A surface that sets greasy side chains beside charged ones makes two demands on a binder: it must cover the nonpolar atoms, and it must repay any polar group it strips of water. The target here, a bacterial phosphotyrosine protein phosphatase I domain-containing protein, offers such a surface, and the binder is a 64-residue miniprotein. All structures and binding effects described here are computed rather than measured, so they may be mistaken.

Target: MPPESLQHVLFLCTGNSARSILAESVLQHRGGSRFQAHSAGSHPTGEVHPMALEVLAEAGYPHEGFQSKTWERFTSEAAPPLDFVLTVCDRAAGEGCPVWPGQPISAHWGLPDPAAIEGPASIRRNAFQQTLLRIEDRIAHFLRLARSANHPNDWKIGLSQAEFPEAPKPRPAE

Starting binder: GPEVYFVDPRYFDDNLPRLPIYDANFALMMQFIQDVIAEDPGLSEDEIMREAYRRLVEAVEAAQ

Computed backbone of the complex, before any changes:
Amino acid sequence: MPPESLQHVLFLCTGNSARSILAESVLQHRGGSRFQAHSAGSHPTGEVHPMALEVLAEAGYPHEGFQSKTWERFTSEAAPPLDFVLTVCDRAAGEGCPVWPGQPISAHWGLPDPAAIEGPASIRRNAFQQTLLRIEDRIAHFLRLARSANHPNDWKIGLSQAEFPEAPKPRPAE
Amino acid sequence: GPEVYFVDPRYFDDNLPRLPIYDANFALMMQFIQDVIAEDPGLSEDEIMREAYRRLVEAVEAAQ
């Protein structure tokens, strides 16, 4: 079969410091030469969270060269044309998840923000490790689709089947 | 496939069921961890995780 052309995938979250960085690194590593991963934020913190880099390094993923940056960098004429935009912000926690205008195939892969946990370092690191595991599952599904999807509709159907529902809100305390 | 648990087995109370790791349970567990820390920042790791997991089990059972 002929080689696939390089496809560009943008992962979006709010801060571009944790979830979208993890997803960018995992896809860049597992996607081989077929995909170029990118990440951005709607309200970037300006710094990649050190625990995101630590758990990536421990798991053998790329952990250098990442940057917290605005999604507006991907709207310029110099930016690569995007084939996919995947949001990983958490709507259930009230985060404003950006909607990408235009043509890229999109899906919402909402995840809680591990950077929001402030407790002991071991708990914070475990939150990043568990978030990485969820991202790996999502990326594995994405790559499985890449072997079988032939049309944008195949992607839209398959990616929507991988969308993860928002958690139900807990009942208010009495 | 093999069961994947996001919570270290040492945090399970023998009287609580083991829950599968689904996205909804993961999101709830993360929220409960945040809640427990905010309510009492002085708790140890074990105390935080055991209480958060107890709340997760309660929430899952109430939704049934």
């Amino acid at each position: 079969m002929p080689p696939e052309s390089l496809q560009h995938v943008l992962f979006l979250c709010t801060g571009n410091s944790a979830r979208s960085i993890l997803a960018e690194s995992v896809l860049q590593h597992r996607g081989g030469s077929r995909f170029q991963a990118h990440s951005a934020g709607s309200h970037p913190t300006g710094e990649v969270h050190p625990m995101a880099l630590e758990v990536l390094a421990e798991a053998g993923y790329p952990h250098e060269g990442f940057q917290s940056k605005t999604w507006e960098r991907f709207t310029s004429e110099a930016a690569p044309p995007l084939d996919f935009v995947l949001t990983v912000c958490d709507r259930a926690a009230g985060e404003g998840c950006p909607v990408w205008p235009g043509q890229p195939i999109s899906a919402h892969w909402g995840l809680p923000d591990p950077a929001a946990i402030e407790g002991p370092a071991s708990i914070r690191r475990n939150a990043f490790q568990q978030t990485l595991l969820r991202i790996e599952d999502r990326i594995a599904h994405f790559l499985r689709l890449a072997r079988s999807a032939n049309h944008p509709n195949d992607w839209k159907i398959g990616l929507s089947q991988a969308e993860f529902p928002e958690a139900p809100k807990p009942r208010p305390a009495e | 496939g093999p069961e994947v648990y996001f919570v270290d087995p040492r945090y399970f109370d023998d009287n609580l069921p083991r829950l599968p790791i689904y996205d909804a349970n993961f999101a709830l567990m993360m929220q409960f961890i945040q809640d427990v820390i905010a309510e009492d920042p002085g708790l140890s790791e074990d105390e935080i995780m055991r209480e958060a997991y107890r709340r997760l089990v309660e929430a899952v059972e109430a939704a049934q």

At the outset, the binder's first helix lays F26, M30, I33, Q34 and I37 across the target, on a patch that includes P112, P114, I117 and A127. Binder D23 forms a salt bridge with target R138. From the second helix, I48 and M49 rest on target I123, while E45 hydrogen-bonds to target S122. Each candidate is made from the best design so far, called the parent, and is compared with it.

The first candidate carries L28F, and predicted binding is unchanged. In the binder's first helix, L28 has no steady contact with the target, whereas the larger phenylalanine reaches target P168. Aromatic rings often pair well with proline, but this contact near the target's C-terminus seems to add little. The parent stays.

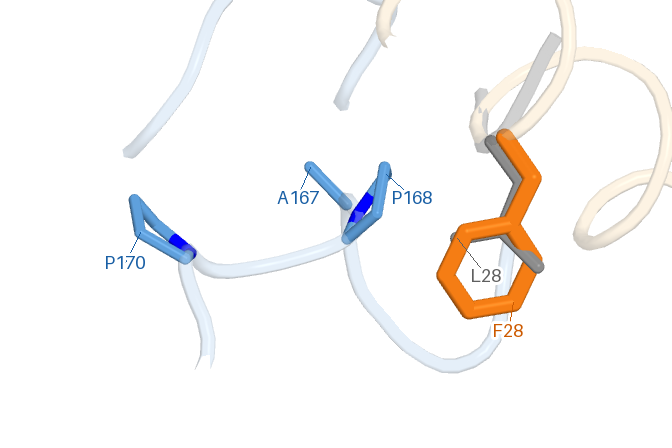
L28F beside target A167, P168 and P170, with the old side chain in gray, the new one in orange and target residues in blue. These views use one predicted model apiece and draw its polar contacts as dashes; the description keeps to bonds found in a majority of the models.

With F6V, computed binding again holds level. F6, in the binder's N-terminal loop, lies against target Q130, and the smaller valine only grazes N126 and Q130. Since the ring can go at no evident cost, its packing is probably a minor part of this interface. The replacement is not kept.

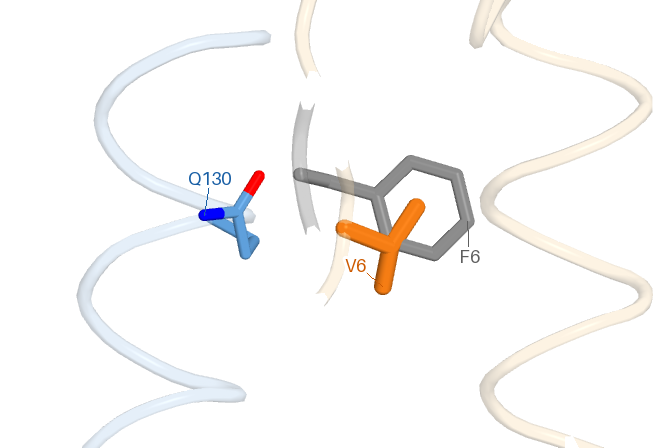
F6V next to target Q130.

The replacement I37M reduces predicted binding. In the parent, I37 of the first helix sits against target G119, and with methionine there is no reliable placement of the binder. Glycine exposes the target's backbone, which a compact, branched side chain may cover better than a long, flexible one, though no new contacts are available to confirm this. I37 remains.

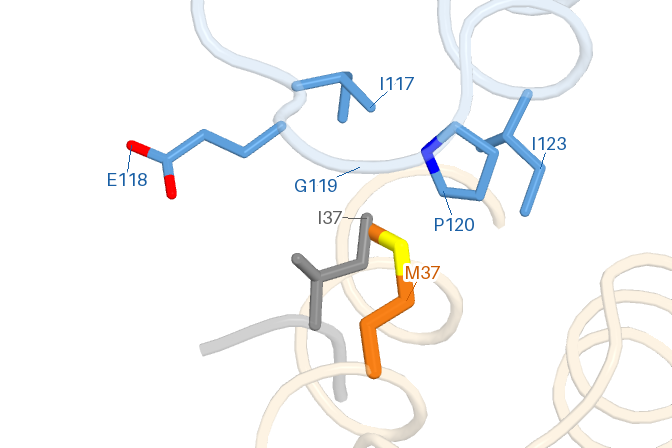
I37M by the target stretch from I117 to P120, along with I123.

Next comes V4R, and computed binding goes up. Valine in the N-terminal loop only brushes target R134. Arginine forms a salt bridge with target D137, and the binder settles into a shifted position. Its long side chain carries a positive charge to a carboxylate that valine cannot pair with, which likely explains the gain. This candidate becomes the parent.

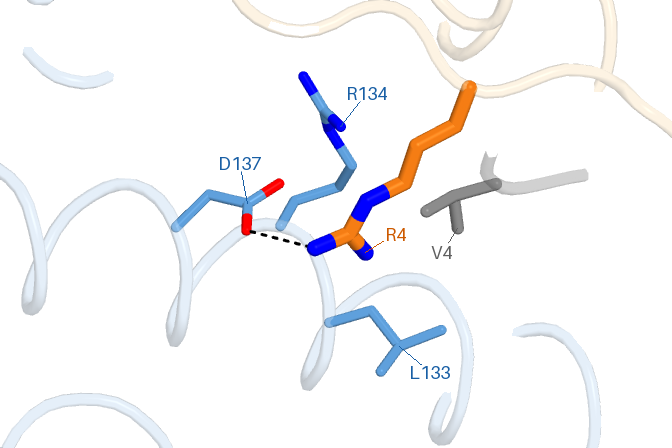
V4R among target L133, R134 and D137.

Combining R10Q, Y22N, D23R and F26Y sends computed binding sharply down. In the parent, binder R10 has no lasting contact, Y22 lies on target P168, D23 pairs with R138, and F26 nestles against P112, Q130 and R134. The candidate has no dependable binding arrangement. D23R would put a positive charge opposite an arginine, and F26Y would add a hydroxyl to a packed site. Either could be costly, but the four replacements cannot be judged separately, and none is kept.

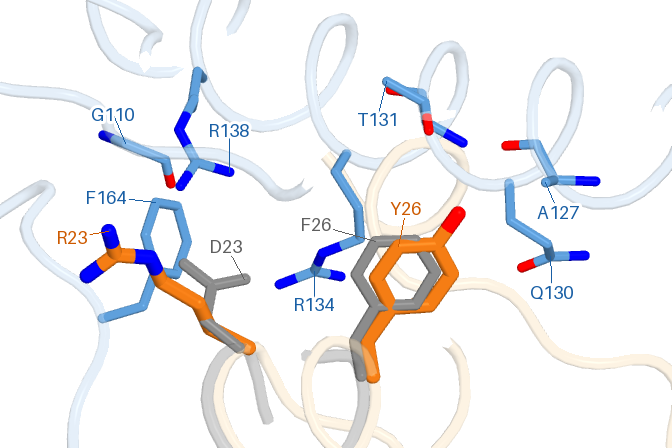
F26Y and D23R, overlaid on the parent's pose, near target Q130, T131, R134, R138 and F164.

With I21N, predicted binding is improved. In the loop before the binder's first helix, isoleucine makes only glancing contact with target R134, while asparagine hydrogen-bonds to it. An amide oxygen can accept a hydrogen bond from arginine, so the new side chain plausibly suits this neighbor better than a hydrocarbon does. N21 passes into the parent.

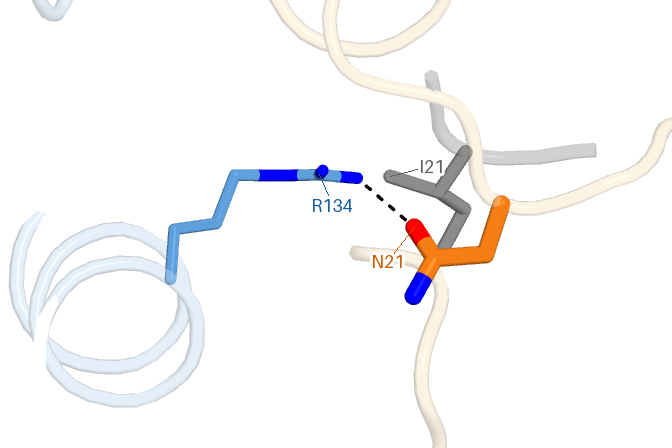
I21N beside target R134.

Y5E, D8P, Q31R and Q34K arrive together, and computed binding goes up. Binder position 5 keeps its backbone hydrogen bond to target Q130. Loop residue D8 had no steady partner, but P8 rests on target N126, and its ring may also stiffen the loop. In the first helix, position 31 stays clear of the target, and K34 touches A116 and I117 more lightly than glutamine did. Elsewhere, binder A27 gains contact with target P112, and Y22 leaves A167. No single replacement can take the credit, and all four are carried forward.

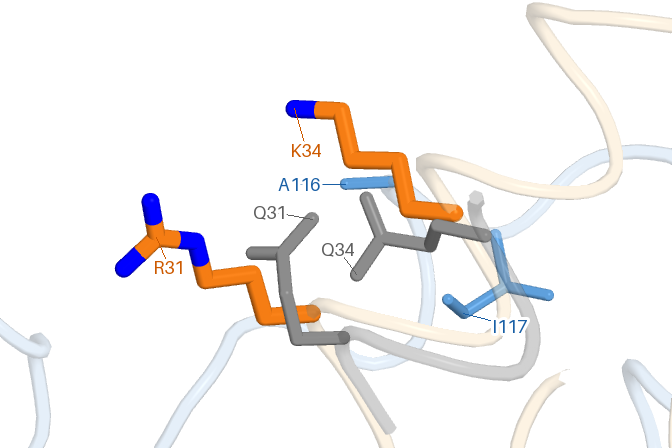
Q34K and Q31R, shown with target A116 and I117.

For the candidate with R4V, E5Y and N21T, predicted binding is reduced. Valine gives up the salt bridge to target D137, while Y5 preserves the backbone bond to Q130. T21 still reaches target R134, but through its backbone, where asparagine used its side chain. Binder F6 also lifts off Q130. The missing salt bridge is a reasonable suspect, given the earlier effect of V4R, although the other changes may contribute. The parent is retained.

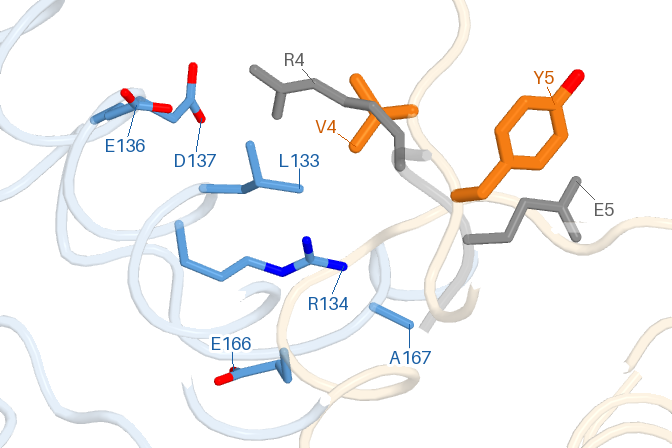
R4V and E5Y, with target residues including L133, R134, D137 and E166.

The trio E3L, F26L and M30L brings a large drop in computed binding. Binder E3 skimmed target Q130 and L133, whereas L3 lies on F164 in a shifted complex. L26 keeps the same neighbors as phenylalanine, and L30 keeps P112, I117 and A127 but misses P114. Binder R4 gains a salt bridge to target E136 and I33 meets I123, yet the loop's backbone bonds to Q130 and N126 disappear, as does the contact of I37 with G119. The leucines may fill the nonpolar patch less fully, but their effect cannot be separated from that of E3L. All three are discarded.

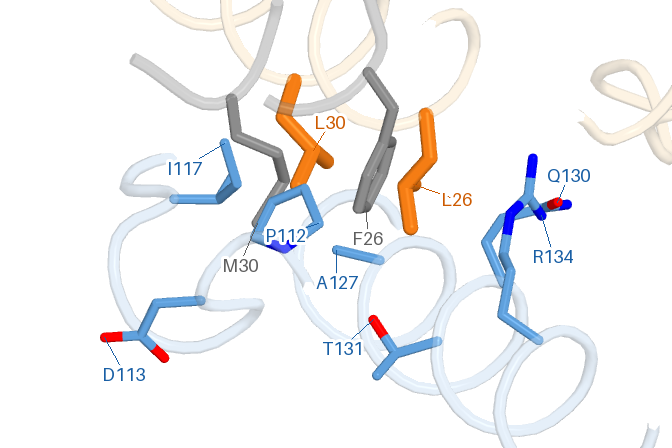
M30L and F26L against target residues including P112, I117, A127, Q130 and R134.

When R4V is made alone, predicted binding is greatly reduced. The parent's arginine pairs with target D137, and with valine the binder finds no convincing position. This isolates R4 as important, most likely through its charge pairing, and it stays. The contacts do not explain why the same replacement cost less alongside E5Y and N21T.

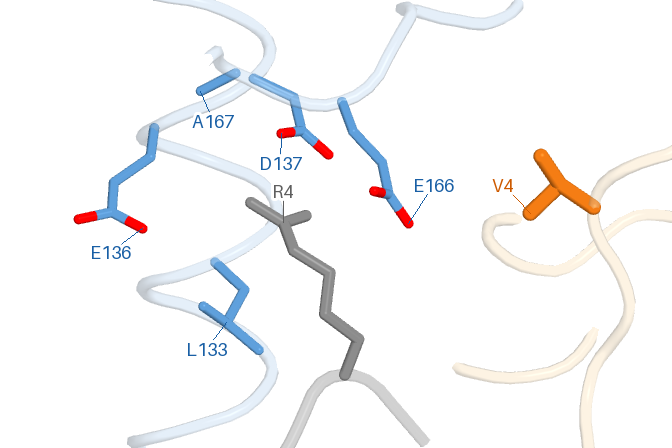
R4V, overlaid on the parent's pose, near target L133, E136, D137 and E166.

E5H leaves predicted binding essentially unchanged. Histidine makes the same backbone hydrogen bond to target Q130 as glutamate and tyrosine do, as expected of a bond that needs no side-chain atoms. Binder Y22 picks up contacts with target E166 and A167, and D23 forms a backbone bond with P165, without a net benefit. E5 stays.

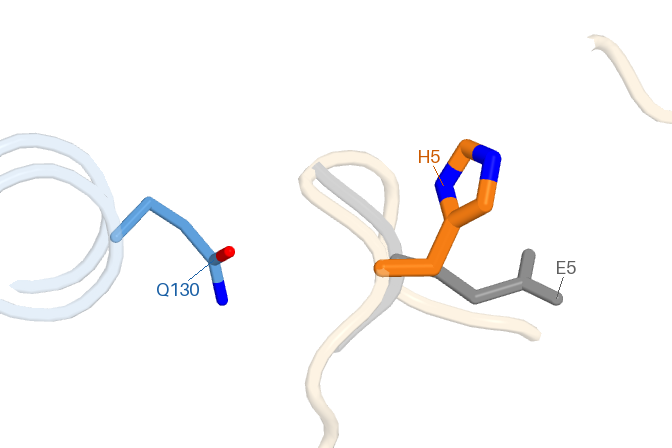
E5H next to target Q130.

With E3D, A24S and F26I, computed binding goes down steeply. In the parent, binder E3 hardly meets the target and A24 has no steady contact, while F26 is set against target P112, Q130 and R134. The candidate cannot be placed reliably. Exchanging a broad, flat ring for a branched side chain is the likeliest cause, though it is not tested alone. The parent stands.

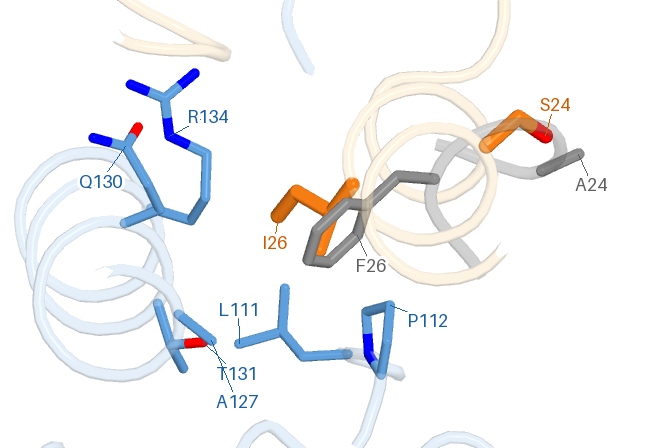
F26I and A24S, shown with target residues including P112, Q130, T131 and R134.

The single replacement M30Y lowers computed binding. Tyrosine still contacts target P112, I117 and A127, and it adds a hydrogen bond to the backbone of A127. However, it loses P114, while binder A27 comes away from P112 and F6 from Q130; Y22 gains A167. Flexible methionine probably molds to this patch better than a rigid ring, and the extra hydrogen bond does not appear to compensate. M30 is kept.

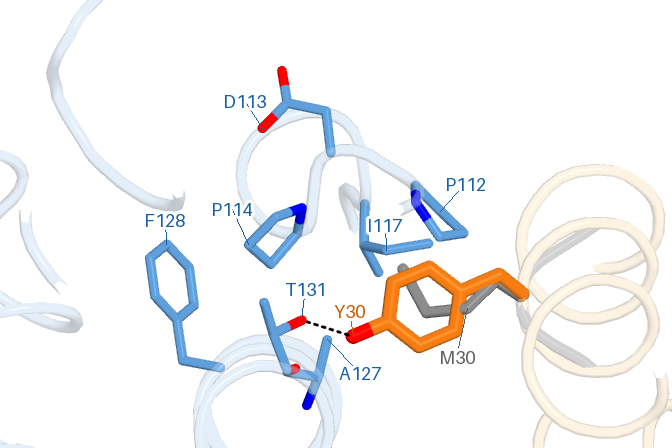
M30Y, with the parent overlaid on the new pose, among target residues including P112, P114, I117 and A127.

After A24K, predicted binding is about the same. Alanine in the first helix has no steady contact, and lysine just reaches target E163, which binder Y22 now also touches. The charges are complementary, but no salt bridge forms, perhaps because the lysine remains mostly in water. The replacement is set aside.

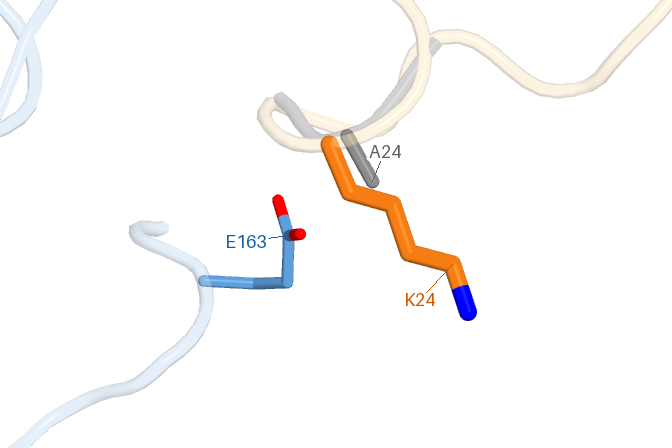
A24K near target E163.

F12Q, Y22T and D46E together improve predicted binding. Binder positions 12, in the loop, and 46, in the second helix, have no steady target contact before or after. Y22 has none in this parent either, but T22 makes a backbone hydrogen bond to target R134. Binder E3 now packs against target L133, while E5 and F6 lose their backbone bonds to Q130 and N126, and F6 stops leaning on Q130. A smaller residue at 22 may let the backbone approach R134, though the gain belongs to the group. This candidate becomes the parent.

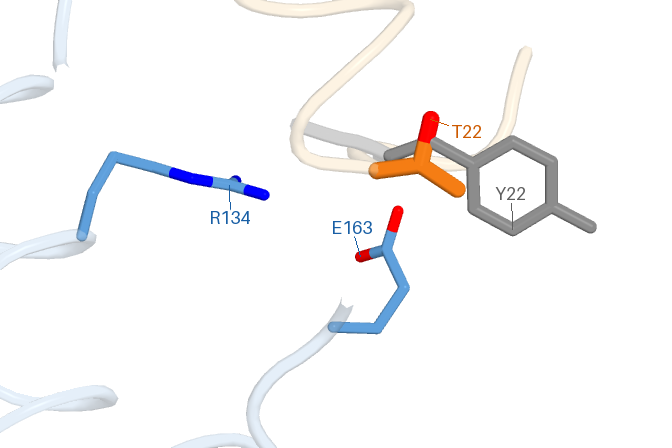
Y22T beside target R134 and E163.

With R4H, computed binding goes down. By now binder R4 lies against target L133 and E166 and forms salt bridges with both D137 and E166. Histidine merely brushes L133. Being shorter and mostly uncharged at neutral pH, it appears to lack both the reach and the charge for these carboxylates. R4 stays.

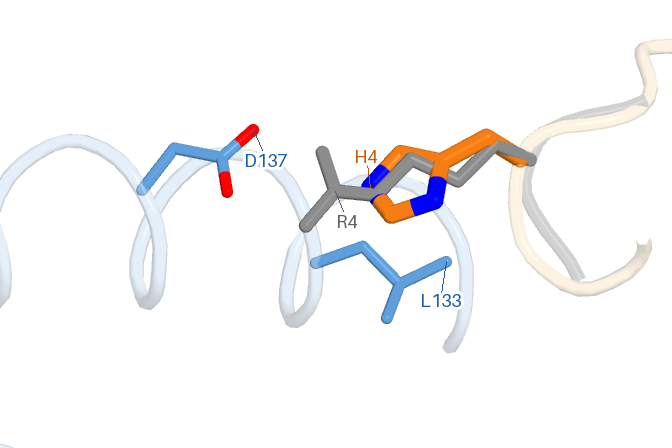
R4H, with the parent overlaid on the new pose, near target L133 and D137.

The best design overall is therefore the parent carrying V4R, Y5E, D8P, F12Q, I21N, Y22T, Q31R, Q34K and D46E. Its predicted binding is greatly improved over the start, and its interface is modelled with confidence.

Final binder: GPEREFVPPRYQDDNLPRLPNTDANFALMMRFIKDVIAEDPGLSEEEIMREAYRRLVEAVEAAQ

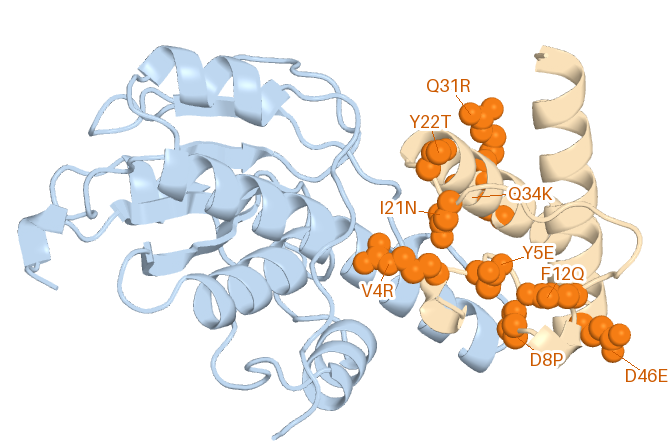
The final complex, with the target in pale blue, the binder in pale orange and side chains that differ from the start as orange spheres.

For this target, the predictions favor a closely fitted nonpolar helix face with specific polar partners beside it. Binder M30 covers target P112, P114, I117 and A127, and I37 suits the backbone near G119. F26 seems best kept as phenylalanine, although it was only ever replaced along with other residues. Binder I33, I48 and M49 complete the packing on target I117, P120 and I123, and E45 bonds to S122, but these positions are untested.

On the polar side, the predictions favor arginine at binder position 4, facing target D137 and E166, and asparagine at 21 to hydrogen-bond with R134. The final design also offers R134 the backbone of positions 21 and 22, while acidic D23 pairs with both R134 and R138 despite lying close to target E163. They argue against a short or uncharged residue at 4, tyrosine at 30, methionine at 37 and, less certainly, a positive charge at 23. The extra peripheral contacts tried from positions 24 and 28 bring no predicted gain.